# Editing a nanobody against an anti-sigma factor antagonist

A serine at the end of a helix, small and polar among valines and leucines, marked the site studied here. It belonged to an anti-sigma factor antagonist from Pseudonocardia, and the binder was a nanobody of 118 residues.

Target sequence: MTISSSGSPSGSICVSAVHRPSPGVVVLDLTGELDIATTPSVAACIDEVAADGIEHLVLDVRDVSFMASSGVGLLFGLLNRDGIAAVHLVGVHRNDQVRRVLDVSGLRLLFPDHGSVEDALA

Starting nanobody: QVQLVESGGGLVQAGGSLRLSCAASRSDFILLLMGWYRQAPGKQRELVADINLIGITKYADSVKGRFTIARDNAKNTAYLQMNSLKPEDTAVYYCNATIFISQIVDLWGQGTQVTVSS

Predicted structure:
Amino acid sequence: MTISSSGSPSGSICVSAVHRPSPGVVVLDLTGELDIATTPSVAACIDEVAADGIEHLVLDVRDVSFMASSGVGLLFGLLNRDGIAAVHLVGVHRNDQVRRVLDVSGLRLLFPDHGSVEDALA
Amino acid sequence: QVQLVESGGGLVQAGGSLRLSCAASRSDFILLLMGWYRQAPGKQRELVADINLIGITKYADSVKGRFTIARDNAKNTAYLQMNSLKPEDTAVYYCNATIFISQIVDLWGQGTQVTVSS
């Protein structure tokens, strides 16, 4: 199932797709800028997909062009999010800007980074 | 538009303690790194301690075991507990924080004088 943003004030669609490859696993493909204008819609999507509890949330950041501190804040909030047992990142090693802000904040140490969704779930 | 509001400091006898505080003027920003630098007259500004968003700390060798940095992410506030103060700790202490909006931006406080008398 693909989720499309409509009527967004920023004009940016940050969650470009939602995948459910197996029970308890949700993958969000993220694109564009993760900043103050877009993180609320990503958070709302996460709240929706995690409403009944999930085991693994995978955030694919390969196509994220930019992550501001608000995006770091979104990820930080996920560490204490009820209803999600584990959060994984895909593609941080291929995204220098995202890697840098995660390193400065220390969050890179707390989110496993994988080359693919398959690796995240292995 | 985010300002760092510093408090604490002052005059203290050697062996005494002080606690510095640094609060962001807004709580809706995420500060990736917070810390203190200090500068004594005629010397370069040097890192004293910093703490990242997840609580990992770094200390200058000269303050290890005597100073402790902590942060309260809900209040966007950092604290520097300075124990066993020495006259060599006399300096202006500057709060620093790092935020990433479109680029890395370093925020600086106005500085707080700490004077340790022997």

None of these nanobodies was made or assayed; every structure and outcome was computed. Numbering runs sequentially along each chain and follows no antibody scheme.

In the starting model, that serine, target Ser105, met the binder's CDR1 and CDR2 loops. Target Ser69 formed hydrogen bonds with the backbones of CDR1 and CDR3. Each round compared a variant with the reference, the best design up to that point.

## Round 1: L53V

L53V was computed to be strongly unfavorable. In CDR2, Leu53 had rested against target Phe76, Ser105 and Leu107, sharing a backbone hydrogen bond with Ser105. The variant had no reliable placement on the target. Valine is also hydrophobic, but it is shorter and branches nearer the backbone, so it may have lacked the necessary reach.

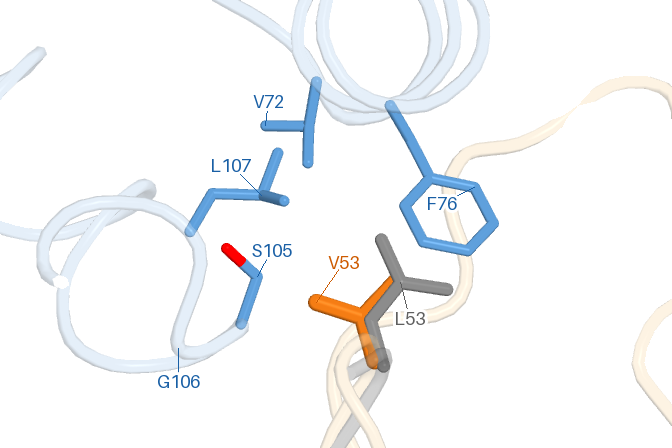
L53V overlaid on the reference pose, with the old side chain gray, the new one orange, and target residues including Phe76, Ser105 and Leu107 blue. Only one of the repeated predictions is pictured each time, with dashes for its possible hydrogen bonds; the description keeps to bonds found in a majority of the models.

## Round 2: I30V and F100M

Together, I30V and F100M were computed to be unfavorable. Ile30 in CDR1 had touched target Ser69 and Gly73, while Phe100 in CDR3 lay against target Gln97 and Val101. Both backbones had hydrogen-bonded to Ser69. The smaller side chains might have loosened this region, but no dependable model emerged to show it.

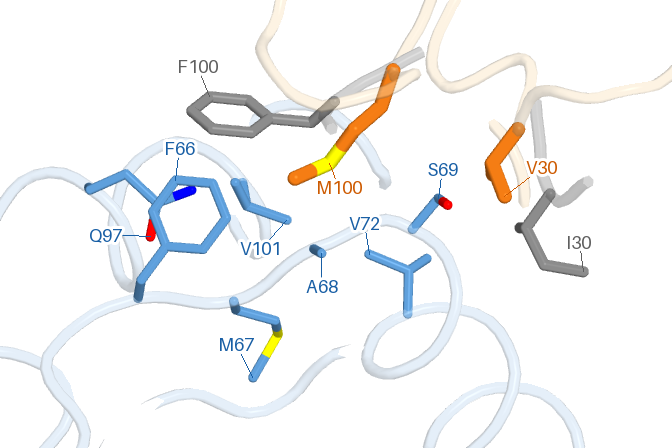
F100M and I30V near target Phe66, Ser69, Gln97 and Val101.

## Round 3: T98D

The computed effect of T98D was strongly unfavorable. Thr98 in CDR3 had only grazed target Val104, so lost packing hardly explained why the variant failed to settle on the target. Possibly the aspartate placed a charge where binding would shield it from water.

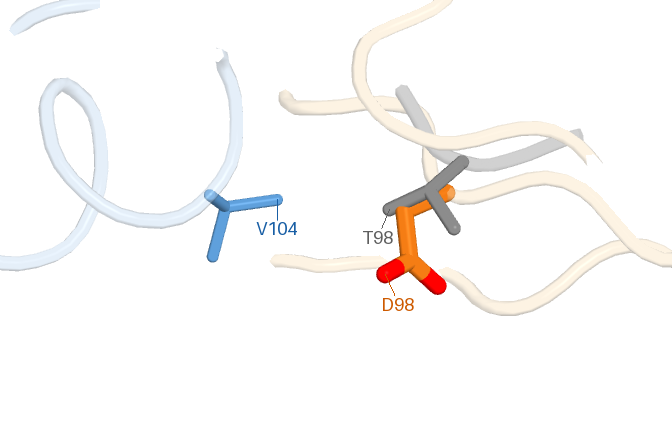
T98D beside target Val104.

## Round 4: N52L

N52L was computed to be unfavorable. Asn52 in CDR2 had lain against target Ser105, whereas the position of the leucine variant was uncertain. Leucine is similar in size to asparagine but has no polar group, and may have been a poorer neighbor for the serine.

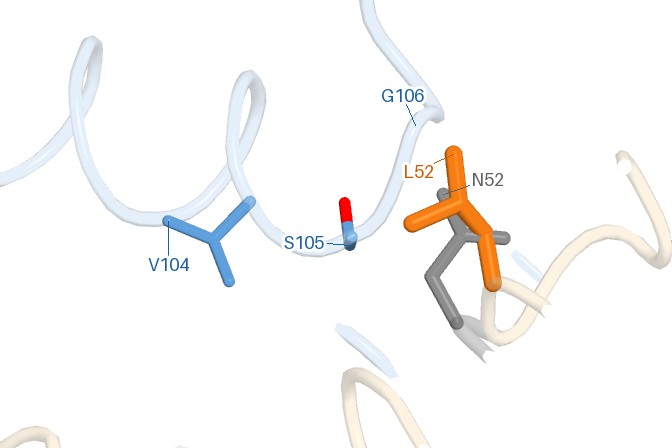
N52L with target Val104, Ser105 and Gly106.

## Round 5: N52L and F100L

Pairing N52L with F100L was computed to be strongly unfavorable. Binder Asn52 had met target Ser105, and binder Phe100 had met target Ser69, Gln97 and Val101; the new contacts could not be trusted. The larger setback than with N52L alone suggested that leucine at position 100 added a cost.

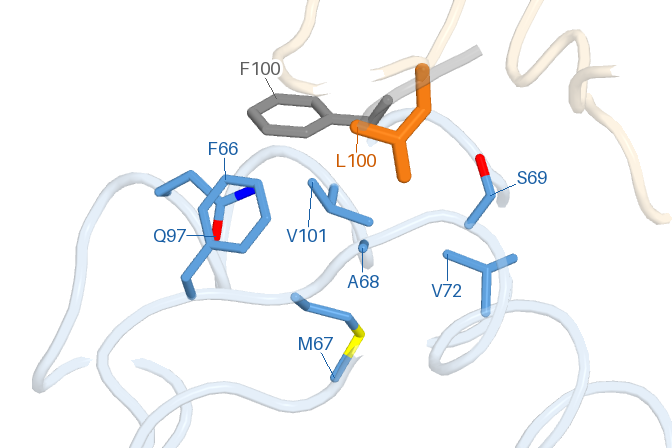
F100L among target Phe66, Ser69, Gln97 and Val101.

## Round 6: I101E

I101E was computed to be favorable, and the variant replaced the starting design as the reference. Before and after, this CDR3 residue only brushed target Phe66 and Ala68, so the contacts did not explain the gain. A position at the rim may simply have suited a side chain that is comfortable in water.

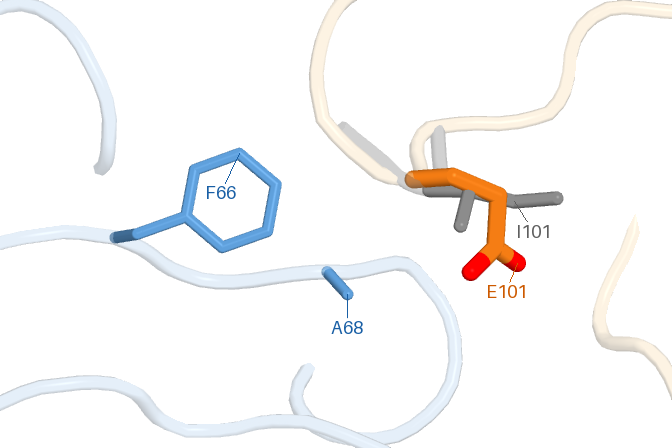
I101E next to target Phe66 and Ala68.

## Round 7: L33I, N52D, S102N and I104L

The combination of L33I, N52D, S102N and I104L was computed to be strongly unfavorable. Binder Leu33 and Ser102 had skimmed target Val104 and Phe66, respectively, while binder Asn52 and Ile104 had pressed on target Ser105 and Arg100. Although each exchange looked conservative, the variant found no convincing fit. The new charge at position 52 was one possible cause.

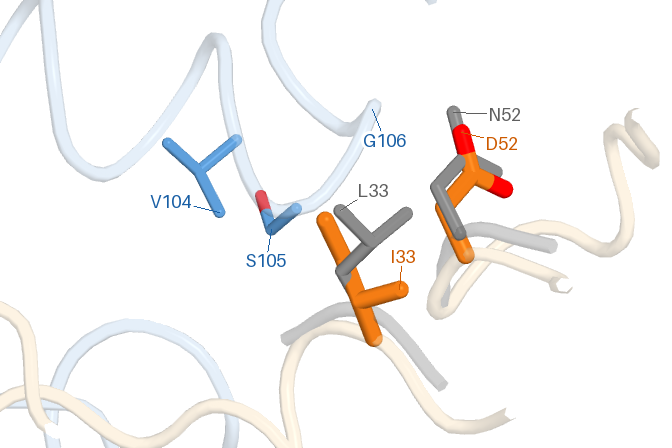
N52D and L33I near target Val104, Ser105 and Gly106.

## Round 8: N52T

On its own, N52T was computed to be unfavorable. Binder Thr52 kept the asparagine's contact with target Ser105 and also reached Gly106. The contacts therefore offered no reason for the loss, and showed that touching more of the target need not improve a prediction.

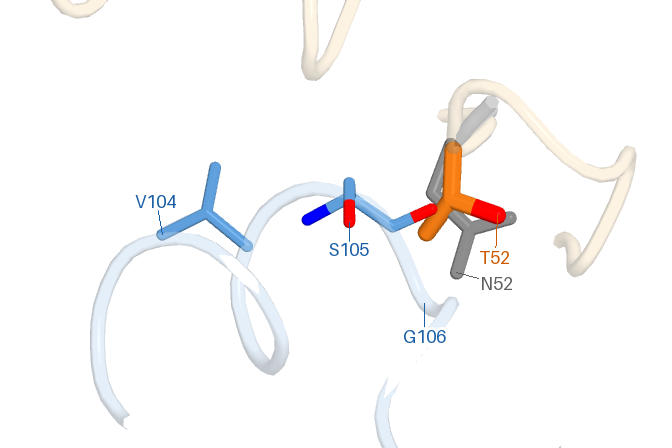
N52T alongside target Val104, Ser105 and Gly106.

## Round 9: L53N

For L53N, the computed result was strongly unfavorable. Binder Leu53 had covered target Phe76, Ser105 and Leu107, and no credible complex was predicted without it. A polar amide probably suited this largely oily patch poorly. Taken with L53V, the result suggested that both shape and hydrophobicity mattered.

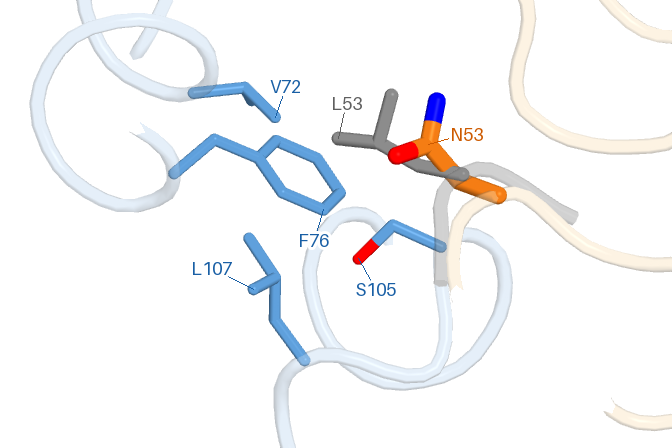
L53N facing target Val72, Phe76, Ser105 and Leu107.

## Round 10: N52T, I54K, T98L and S102Y

As a group, N52T, I54K, T98L and S102Y were computed to be strongly unfavorable. In CDR2, Ile54 had nestled against target Gly106, Leu107 and Leu110, with Asn52 on target Ser105. Binder Thr98 and Ser102 had made only glancing contacts. A charged lysine among leucines was a plausible liability, but the variant could not be placed reliably and that edit was not isolated.

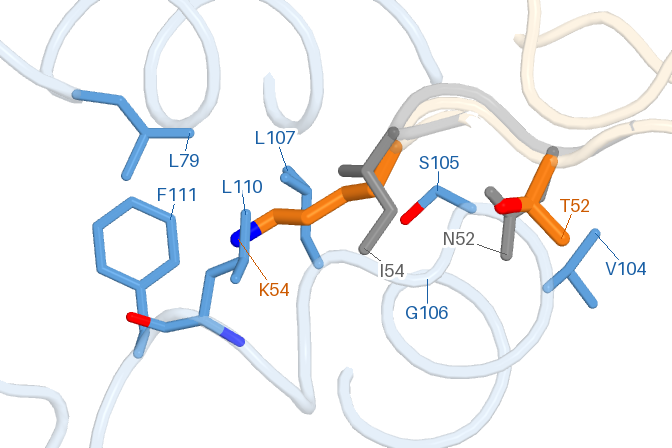
I54K and N52T overlaid on the reference pose, near target Ser105, Gly106, Leu107 and Leu110.

## Round 11: F100V

F100V was computed to be favorable and joined I101E in the reference. Binder Val100 kept the backbone hydrogen bonds to target Ser69 and the packing against target Phe66 and Val101, while exchanging Gln97 for Ala68. Elsewhere, binder Leu32 gained target Val101 and binder Leu33 gained target Val104, although binder Ile54 lost target Leu107. Removing the bulky ring may have let CDR1 settle closer to the target's valines.

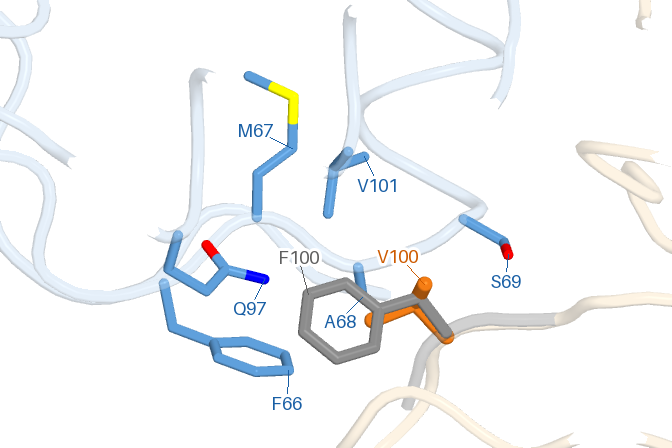
F100V with target Phe66, Ala68, Ser69, Gln97 and Val101.

## Round 12: S102D and I104M

The pair S102D and I104M was computed to be favorable, and both edits were carried forward. In CDR3, Asp102 remained as marginal to target Phe66 as the serine had been. Binder Met104 retained the isoleucine's contacts with target Arg100 and Val101 and extended to target Val104. Its longer, flexible chain offered a reasonable explanation, though the aspartate could also have contributed.

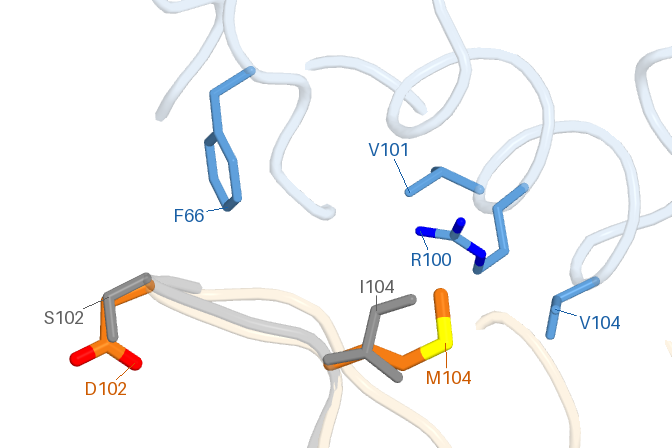
I104M and S102D near target Phe66, Arg100, Val101 and Val104.

## Round 13: F29Q, I30V, N52T and I54V

Applied together, F29Q, I30V, N52T and I54V were computed to be favorable, and all entered the reference. In CDR1, position 29 had no lasting target contact in either form, while Val30 kept the backbone hydrogen bond to target Ser69 and packed against it as well as Gly73.

In CDR2, Thr52 added target Gly106. Binder Val54 exchanged target Leu109 for Phe76 and formed a backbone hydrogen bond with Ser105. Binder Ile56 picked up target Leu109, and binder Leu53 lost target Leu107. The loop appeared to have reseated itself, perhaps accommodating a threonine that had been unfavorable alone, but no single edit could take the credit.

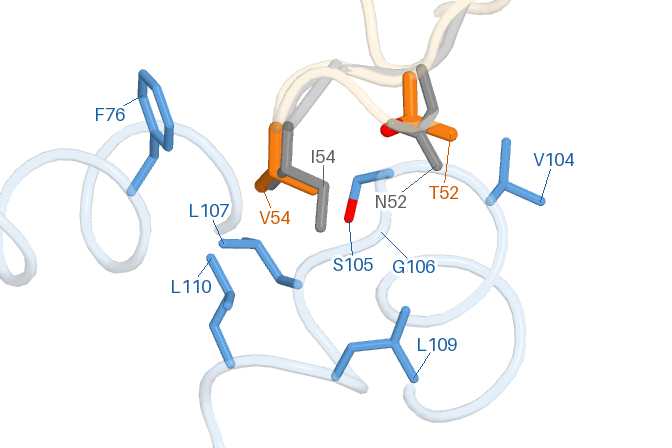
I54V and N52T with target Phe76, Ser105, Gly106, Leu107, Leu109 and Leu110.

## Round 14: L32E, T52H, L53A and Q103E

L32E, T52H, L53A and Q103E were jointly computed to be strongly unfavorable. In CDR1, Leu32 had sat among target Ser69, Val72, Val101, Val104 and Ser105. Binder Thr52 and Leu53 had also met Ser105, while binder Gln103 was peripheral. No clear binding arrangement remained, possibly because a charge at position 32 and a shortened side chain at 53 disrupted the hydrophobic center.

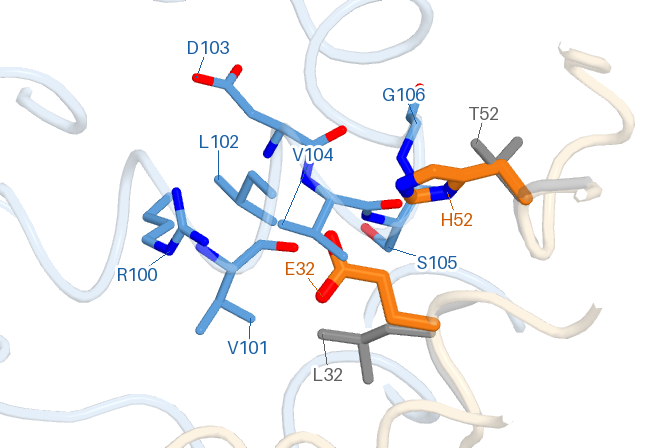
L32E and T52H overlaid on the reference pose, beside target Val101, Val104, Ser105 and Gly106.

## Round 15: L32G, V100T, D102T and M104V

The computed outcome of L32G, V100T, D102T and M104V was strongly unfavorable. Glycine removed the binder's central Leu32 side chain, and Thr100 brought a hydroxyl to a position facing target Phe66 and Ala68. The other edits removed a peripheral charge and shortened the methionine that had reached target Val104. Lost nonpolar packing seemed a likely cause, although the new model was too uncertain to confirm it.

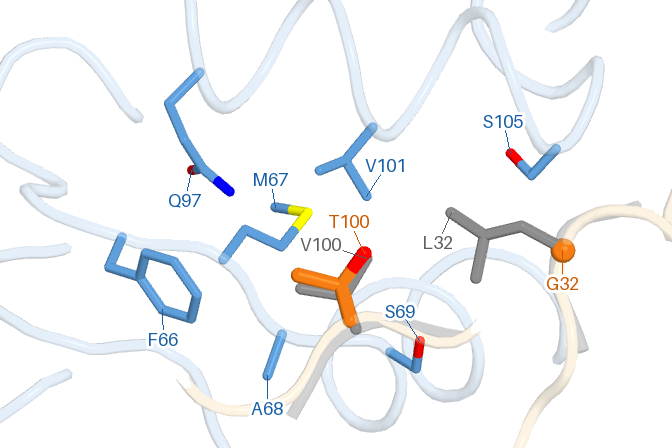
V100T and L32G near target Phe66, Ala68, Ser69, Val101 and Ser105.

## Round 16: T52N and V100F

Restoring two starting residues through T52N and V100F was computed to be unfavorable. Binder Asn52 lost target Gly106, while binder Phe100 added target Gln97 and Val101. Meanwhile, binder Leu33 and Thr98 no longer packed against target Val104, nor binder Ile56 against target Leu109. In agreement with round 11, the ring may have gained its own contacts at the expense of others.

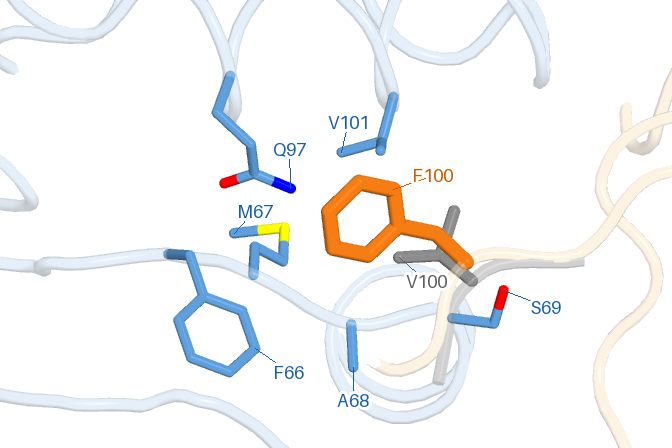
V100F among target Phe66, Ala68, Ser69, Gln97 and Val101.

## Round 17: L33F, L53Q, T98V and E101K

The set L33F, L53Q, T98V and E101K was computed to be strongly unfavorable. Binder Leu33 and Thr98 had both leaned on target Val104, and binder Leu53 on target Phe76 and Ser105. The variant gave no trustworthy complex. A polar residue at 53 echoed round 9, but crowding at 33 or charge reversal at the binder's rim position 101 could also have mattered.

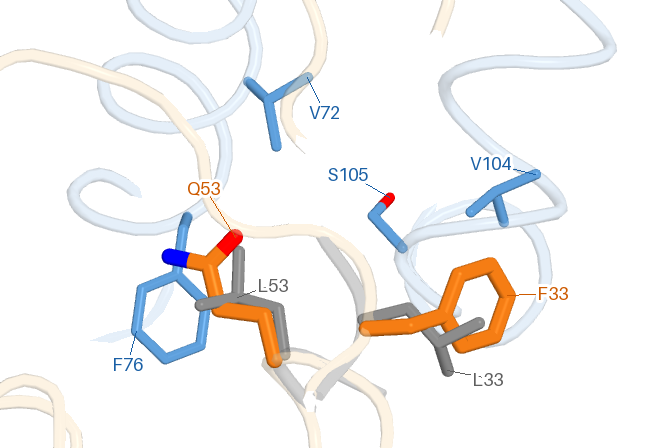
L53Q and L33F overlaid on the reference pose, with target Val72, Phe76, Val104 and Ser105.

## Round 18: L32Y

Even alone, L32Y was computed to be strongly unfavorable. Binder Leu32 had fitted between target Ser69, Val72, Val101, Val104 and Ser105, whereas the tyrosine variant had no well-defined position. The space was probably too tight for a ring bearing a hydroxyl. Glutamate and glycine had also appeared here in unfavorable variants, consistent with a preference for a medium-sized aliphatic side chain.

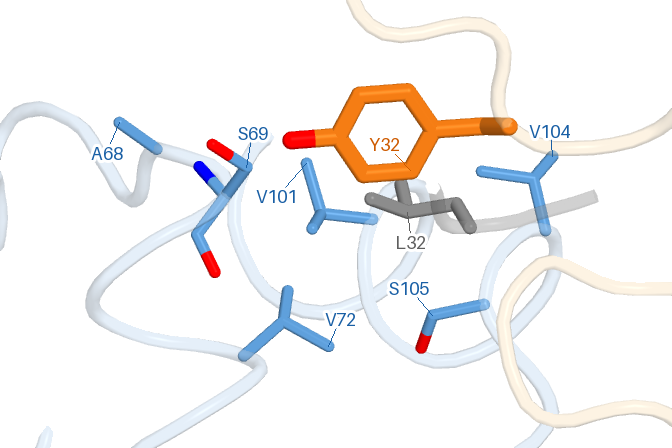
L32Y amid target Ser69, Val72, Val101, Val104 and Ser105.

## Round 19: T52H, V54N, I56V and E101Y

Combining T52H, V54N, I56V and E101Y was computed to be strongly unfavorable. The edited CDR2 residues had covered target Phe76, Ser105, Gly106, Leu107, Leu109 and Leu110, while binder Glu101 lay at the edge. Extra bulk at 52 or polarity at 54 may have spoiled this fit, but the variant's contacts remained unresolved.

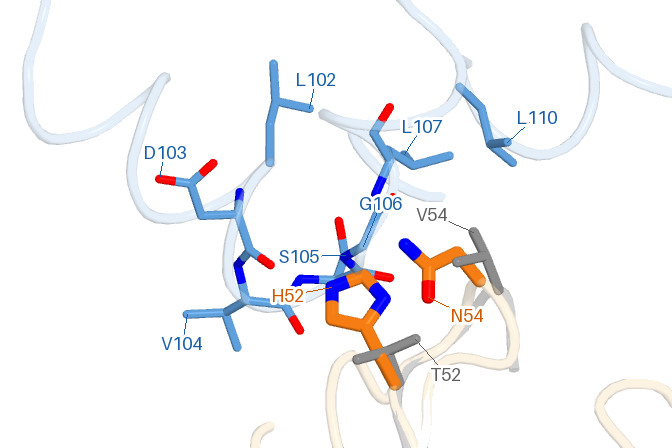
V54N and T52H overlaid on the reference pose, near target Ser105, Gly106, Leu107 and Leu110.

## The design with F29Q, I30V, N52T, I54V, F100V, I101E, S102D and I104M

The reference from round 13 was the best design overall. It was computed to be far more favorable than the start, and its interface was predicted with confidence.

Final nanobody: QVQLVESGGGLVQAGGSLRLSCAASRSDQVLLLMGWYRQAPGKQRELVADITLVGITKYADSVKGRFTIARDNAKNTAYLQMNSLKPEDTAVYYCNATIVEDQMVDLWGQGTQVTVSS

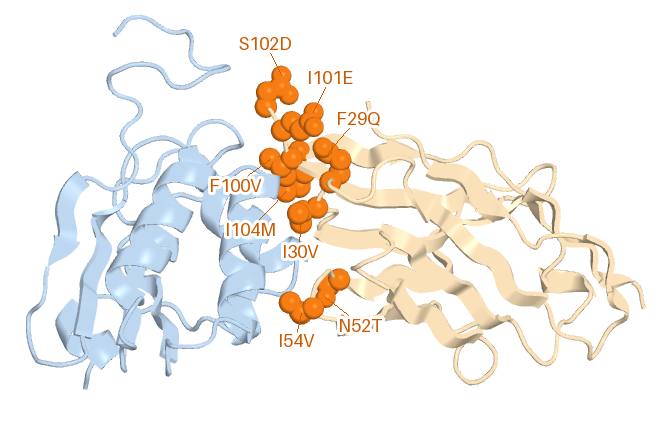
The whole final complex, with the target pale blue, the binder pale orange, and side chains that differ from the start as orange spheres.

The predictions favored a binder that laid aliphatic side chains around backbone hydrogen bonds to two target serines. Binder positions 30 and 100 bonded to target Ser69, and positions 53 and 54 to target Ser105. The clearest side-chain preferences were for leucine at binder position 32, among the target's valines, and at 53, against target Phe76.

Valine was favored over phenylalanine at binder position 100, and glutamate over isoleucine at the rim position 101. The binder's compact Val30, Thr52 and Val54, its flexible Met104 and its peripheral Gln29 and Asp102 were supported only as parts of groups. Binder Leu33 and Thr98 completed the packing around target Val104, and binder Ile56 covered target Leu109.

In the binder, the predictions disfavored tyrosine at 32, a shorter or polar side chain at 53, aspartate at 98 and leucine at 52. Less directly, they argued against polar or charged residues at 54. Overall, they favored closely fitting nonpolar side chains at the center, with new charges kept to the edge.